Client: A tyrosine on a helix stands out at this site, amid leucines, threonines and acidic residues. The target is an NYN domain-containing protein from the Parcubacteria group: MIKAKVYIDGANMLYTQKKMGWNLDWVKLKQYLEKNWNVLEIRYYTGVKEDDKKMMGFLKYLNHIGFQTTAKTLKIIKIGPDHPLYRIHHYREMHKANFDVEMTADILTELLYGKDNPDHIKQVILFSGDSDFNYLIKKLRDLEVGTVIFASKKTLAWELKFTASKLIKLEDIKEEIERKSA

The starting design is a 67-residue minibinder: SERPFTPRFFAIIVDVIREMIRKRAGGGSDIVRDSEVTPSDRRALEVLVRQSSDRAFARRYLARLFQ

The predicted pose of the binder on its target:
Amino acid sequence: MIKAKVYIDGANMLYTQKKMGWNLDWVKLKQYLEKNWNVLEIRYYTGVKEDDKKMMGFLKYLNHIGFQTTAKTLKIIKIGPDHPLYRIHHYREMHKANFDVEMTADILTELLYGKDNPDHIKQVILFSGDSDFNYLIKKLRDLEVGTVIFASKKTLAWELKFTASKLIKLEDIKEEIERKSA
Amino acid sequence: SERPFTPRFFAIIVDVIREMIRKRAGGGSDIVRDSEVTPSDRRALEVLVRQSSDRAFARRYLARLFQ
Repeated sequence: MIKAKVYIDGANMLYTQKKMGWNLDWVKLKQYLEKNWNVLEIRYYTGVKEDDKKMMGFLKYLNHIGFQTTAKTLKIIKIGPDHPLYRIHHYREMHKANFDVEMTADILTELLYGKDNPDHIKQVILFSGDSDFNYLIKKLRDLEVGTVIFASKKTLAWELKFTASKLIKLEDIKEEIERKSA
Repeated sequence: SERPFTPRFFAIIVDVIREMIRKRAGGGSDIVRDSEVTPSDRRALEVLVRQSSDRAFARRYLARLFQ
């Protein structure tokens, strides 16, 4: 089986699950990946709000089942009526969580640094439909590394259909990866 | 975990990151301003500099790309 590393855009996958109307079973997803690839590592990237016990518990669960997690604390800027920006922007709560740069750095570091390594991967598996990754995917092709995109047909940027080596729509494998209610 | 990046590999990685930051900032300018680079972005770029075989080149390359 082809050696691969898996990179999961956590924010995109949370949004995707809401748009699809069903949730991923992370154990079943790991099993699906391992049936089809020699999976060396699965990394999940997400922001965590301060004191978000649910997200912290979820990250511990992911670690327990064999995912590596990369998290950064989100700073929520609360803008009250007395704040100068309130009158201009009417912002009450802001947070920015963007891991595309960190994910890109991790992916390219692994591939370029490990080129002569006997464990050098030939395939990157990316869970995201975000068009921001389109340029990365083009560069991976130049490096002779295939990219498999997992995304929902509902949230997938059309550009990725032409740049990815393979695209797997989450809806097409729902029976294998859906979290069933107890 | 064998060797530092060549200047070529460093440039490839940073060019991709620059384009991602530019698009995130709206994509209206070909220039990425220093104010558009978040502290998290800087940390990722600094890690790459430390992994470069030619840190002087890496720092000059970043200075040219982020004004």

Consultant: Every structure and outcome here is a prediction, with no measured affinity behind it. Each variant is compared with its parent, the best design so far.

Client: Is I13→Y, in the binder's first helix, favourable or unfavourable for binding?

Consultant: Unfavourable, by prediction. Neither the starting design nor this variant can be placed reliably on the target, so contacts cannot explain why the larger aromatic fares worse.

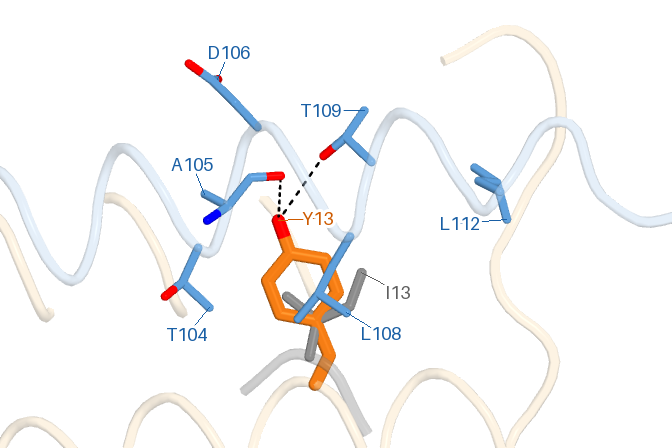
I13→Y near target A105, L108, T109 and L112, with the old side chain gray, the new one orange and target residues blue. Throughout, dashed lines are the polar contacts of just the one model drawn; some don't hold up in repeat predictions, and the text doesn't count them.

Client: Rate F9→A, in the same helix, as positive, negative or null for affinity.

Consultant: Positive, the prediction says, and this becomes the parent. The binder now has a defined position, with A9 against target L112. Phenylalanine may have been too bulky to let the helix settle.

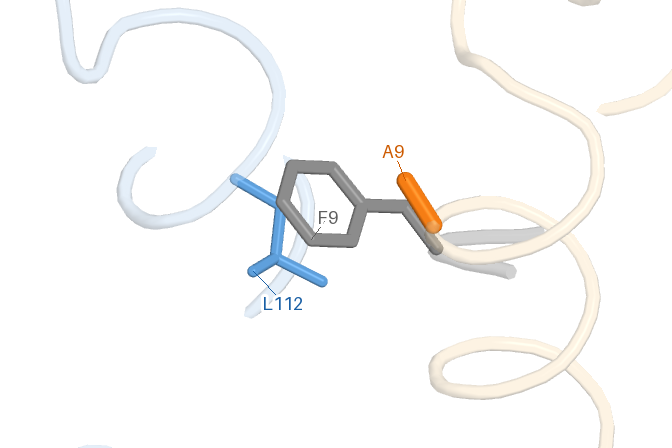
F9→A beside target L112.

Client: Relative to that parent, does R24→Y in the first helix bind more tightly or more loosely?

Consultant: Far more loosely, as modelled. R24 forms a salt bridge with target D100, whereas the tyrosine variant has no dependable placement. Losing the positive charge opposite that aspartate is a likely cause.

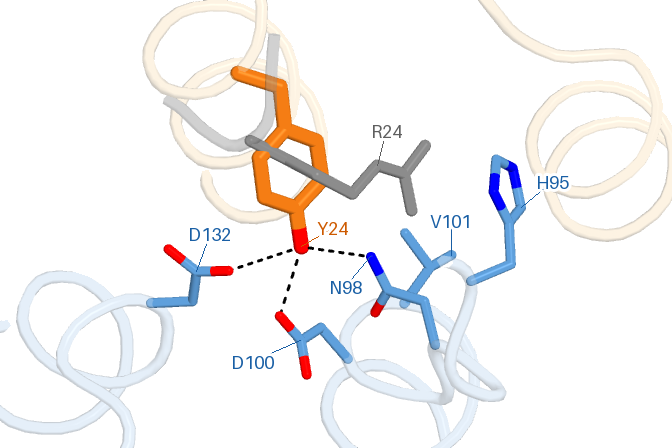
R24→Y near target H95, D100 and D132.

Client: Does F5→L, in the binder's opening loop, weaken binding?

Consultant: No, it greatly strengthens predicted binding and is carried forward. Phenylalanine rests against target T109 and Y113, leucine against T109 alone. The contacts don't explain the gain, though leucine may fit more easily.

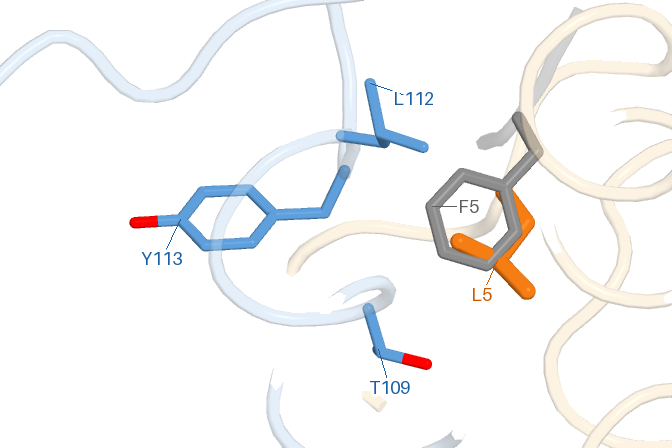
F5→L beside target T109, L112 and Y113.

Client: Is A44→F, in the second helix, favourable or unfavourable?

Consultant: Strongly unfavourable in the prediction. Alanine just grazes target V101 and E102, while phenylalanine presses on E102 and A105. Binder P4, L5 and T6 also gain backbone hydrogen bonds to target Y113, suggesting that the large ring shifts the whole binder.

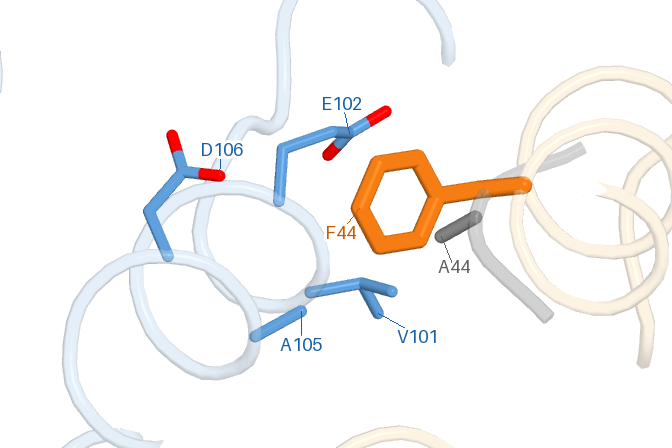
A44→F beside target V101, E102 and A105.

Client: How would you rate L5→M, back in the loop?

Consultant: Negative for computed affinity. Leucine sits against target T109, but methionine only brushes T109 and Y113. Its flexible, unbranched chain probably fills the space less snugly, and L5 stays.

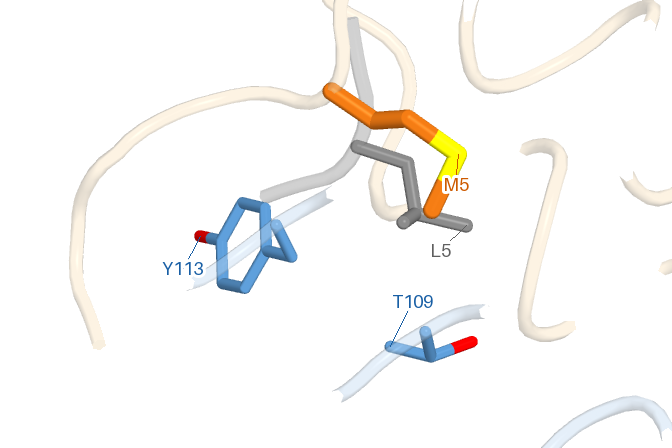
L5→M beside target T109 and Y113.

Client: Is the K23→W variant, changed in the first helix, tighter or looser?

Consultant: Neither; expected affinity about matches the parent's, and K23 stays. Lysine hydrogen-bonds to the backbone of target S131. Tryptophan also bonds to S131 and lies against it, D132 and E159, but covering these polar residues apparently adds little.

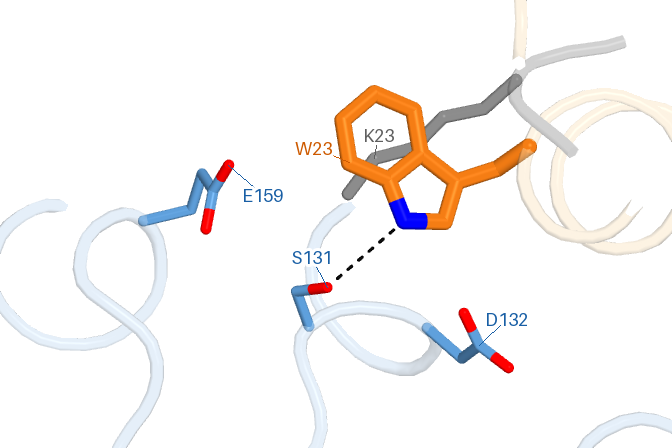
K23→W beside target S131, D132 and E159.

Client: Does V16→F, midway along the first helix, weaken binding?

Consultant: Yes, predicted binding falls sharply. Valine nestles among target T104, L108, Y135, L136 and K139. With phenylalanine the binder finds no convincing position, presumably because this largely nonpolar pocket cannot hold the ring.

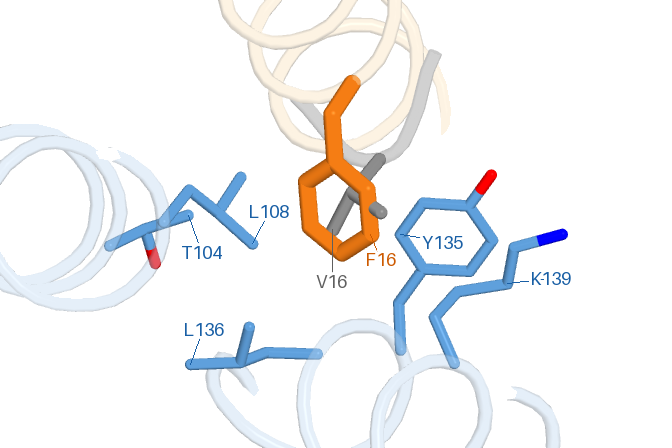
V16→F among target T104, L108, Y135, L136 and K139.

Client: Would you call V47→R, in the second helix, favourable or unfavourable?

Consultant: Favourable, as computed, and the replacement is kept. Valine makes no lasting contact with the target, whereas arginine forms a salt bridge with target D106. Its length and positive charge seem well suited to this acidic patch.

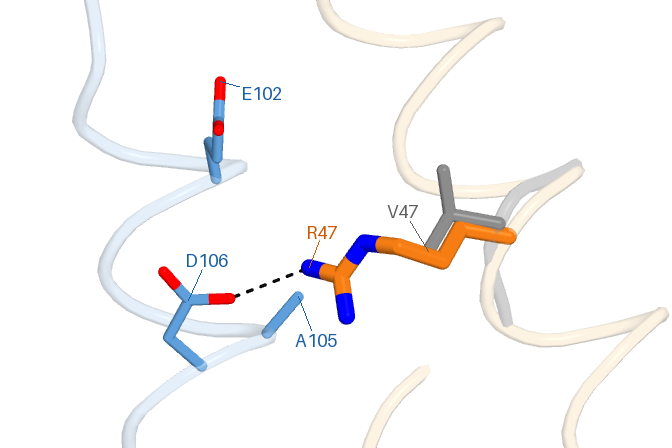
V47→R near target E102, A105 and D106.

Client: Rate A44→V, one turn away.

Consultant: Positive for predicted affinity, giving a new parent. Alanine's light touch on target V101 and E102 becomes proper packing, and binder R47 gains a salt bridge to E102. Binder K23 loses a salt bridge to target E159, and binder D41 its contact with V101. Valine plausibly fills a space too small for phenylalanine.

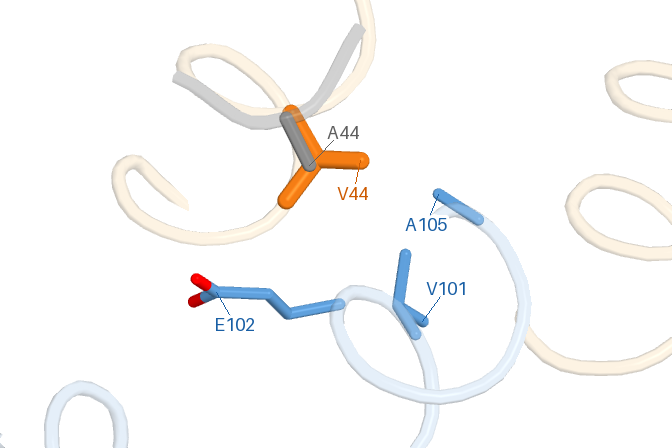
A44→V beside target V101, E102 and A105.

Client: Against this parent, is K23→H tighter or looser?

Consultant: Neither; modelled affinity is about level, so lysine remains. Histidine exchanges lysine's hydrogen bonds with target S131 for bonding to D132, and keeps the contact with target Y135. One polar partner seems to substitute for another.

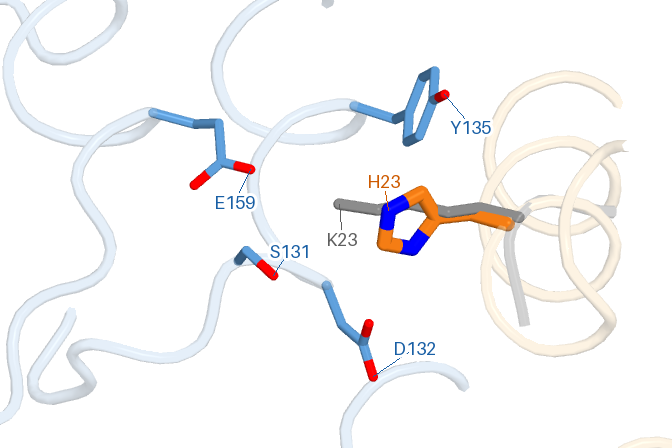
K23→H near target S131, D132 and Y135.

Client: Does M20→K, in the first helix, weaken binding?

Consultant: Yes, severely, according to the prediction. Lysine lies against target D100 and T104 as methionine does, and adds a hydrogen bond to the D132 backbone. But although binder I17 gains a contact, I12, V16 and K23 lose contacts with target K139, L136 and S131 respectively. Partly burying a charge may cost more than the new bond repays.

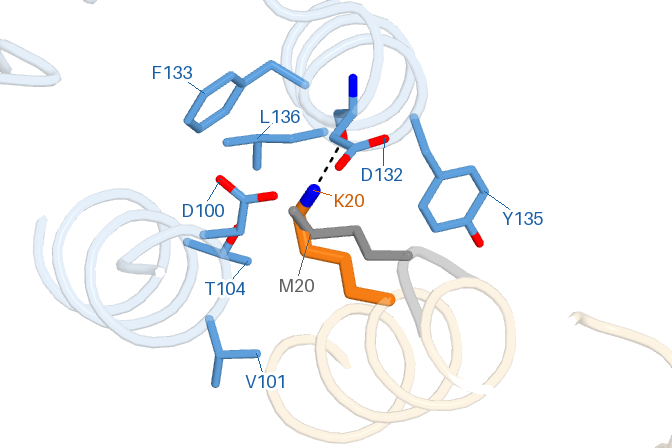
M20→K among target D100, T104 and D132.

Client: Is L5→F, restoring the original loop residue, favourable or unfavourable now?

Consultant: Unfavourable, by prediction. Leucine in this parent leans on target Y113, and phenylalanine adds T109. Elsewhere, binder M20 and S40 gain contacts, but I13 leaves target T109 and R47 loses its bridge to target E102. The ring may nudge the binder into a poorer fit.

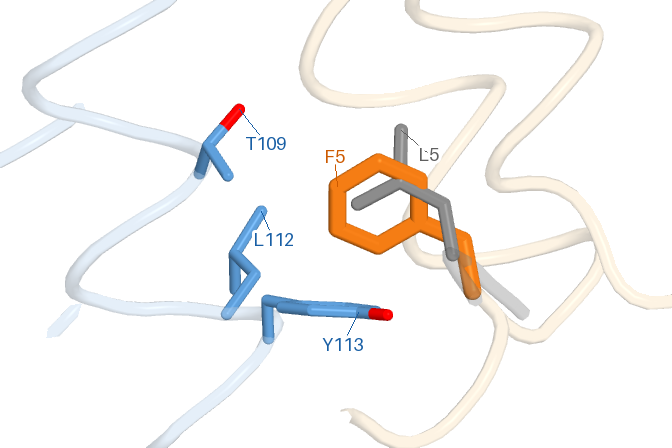
L5→F beside target T109, L112 and Y113.

Client: Is L48→F, in the second helix, positive, negative or null?

Consultant: Strongly negative for computed affinity. Either side chain meets target A105, but with phenylalanine, binder I12, I13 and K23 lose contacts with target K139, T109 and S131 respectively. The extra bulk probably levers the first helix away.

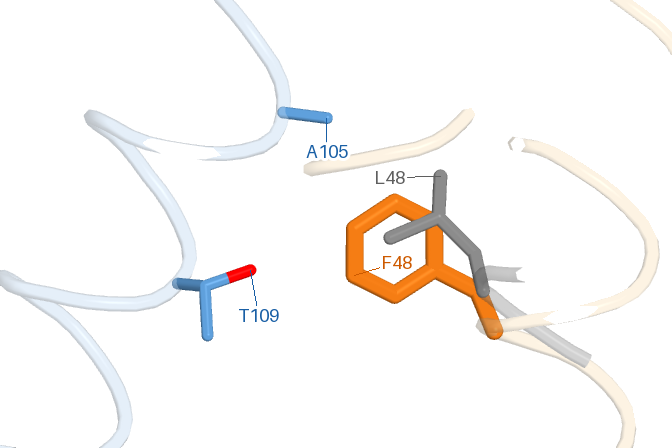
L48→F beside target A105 and T109.

Client: Does Q51→R, further along that helix, give a tighter or a looser binder?

Consultant: Neither; predicted affinity is much the same, and Q51 stays. Both side chains merely skim target T109 and Y113, so the added charge seems to have nothing to engage.

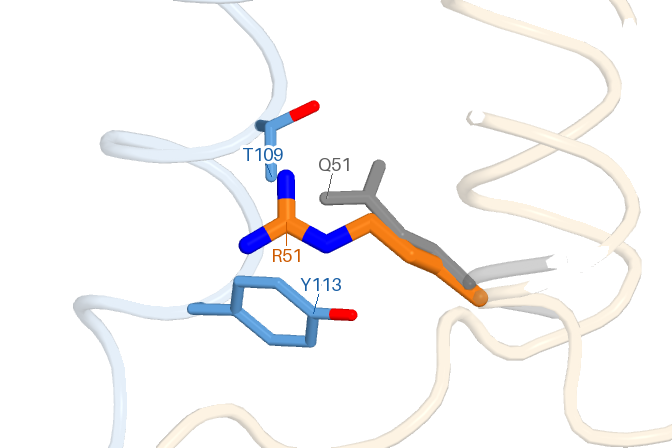
Q51→R near target T109 and Y113.

Client: Does V16→E weaken binding?

Consultant: Yes, a large loss is expected. Glutamate keeps valine's contacts with target T104, L108 and Y135 and hydrogen-bonds to the L136 backbone, but no longer packs against L136 or K139. Binder I17 gains target A105, while binder E19 and K23 lose Y135 and S131 respectively. The pocket probably tolerates a buried charge poorly.

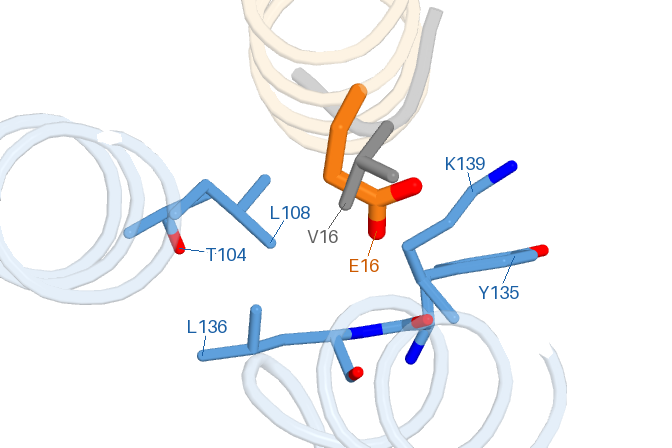
V16→E among target T104, L108, Y135, L136 and K139.

Client: Which design comes out best overall?

Consultant: The one carrying F5→L, F9→A, A44→V and V47→R, which has a confidently modelled interface and is predicted to bind far better than the start: SERPLTPRAFAIIVDVIREMIRKRAGGGSDIVRDSEVTPSDRRVLERLVRQSSDRAFARRYLARLFQ

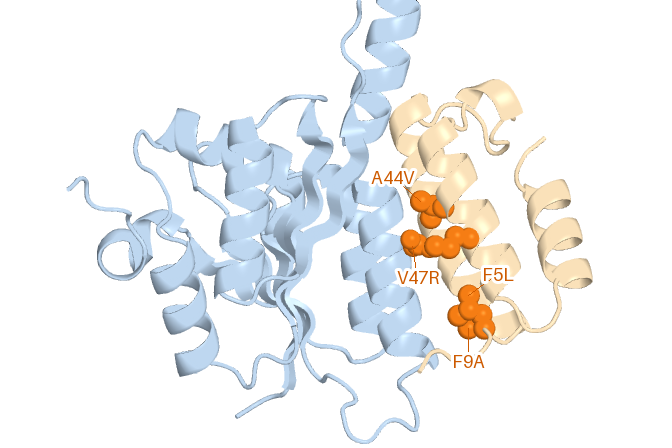
The final complex, with the target pale blue, the binder pale orange and side chains that differ from the start as orange spheres.

Client: What does this target want from a binder?

Consultant: The predictions favour a closely fitted nonpolar face. On the binder's first helix, that means a small A9 against target L112, I12 and I13 packing alongside, a compact V16 in the pocket by target L108 and Y135, and an uncharged M20 over target T104. On the second, V44 and L48 cover target V101 and A105. In the loop, leucine suits position 5 better than phenylalanine or methionine.

They also favour arginines facing the target's acids, at binder position 24 near D100 and at 47 reaching E102 and D106. Binder positions 23 and 51 tolerate the replacements tried, without gain. Avoid phenylalanine at 9, 16, 44 and 48, tyrosine at 24, and charge at 16 or 20.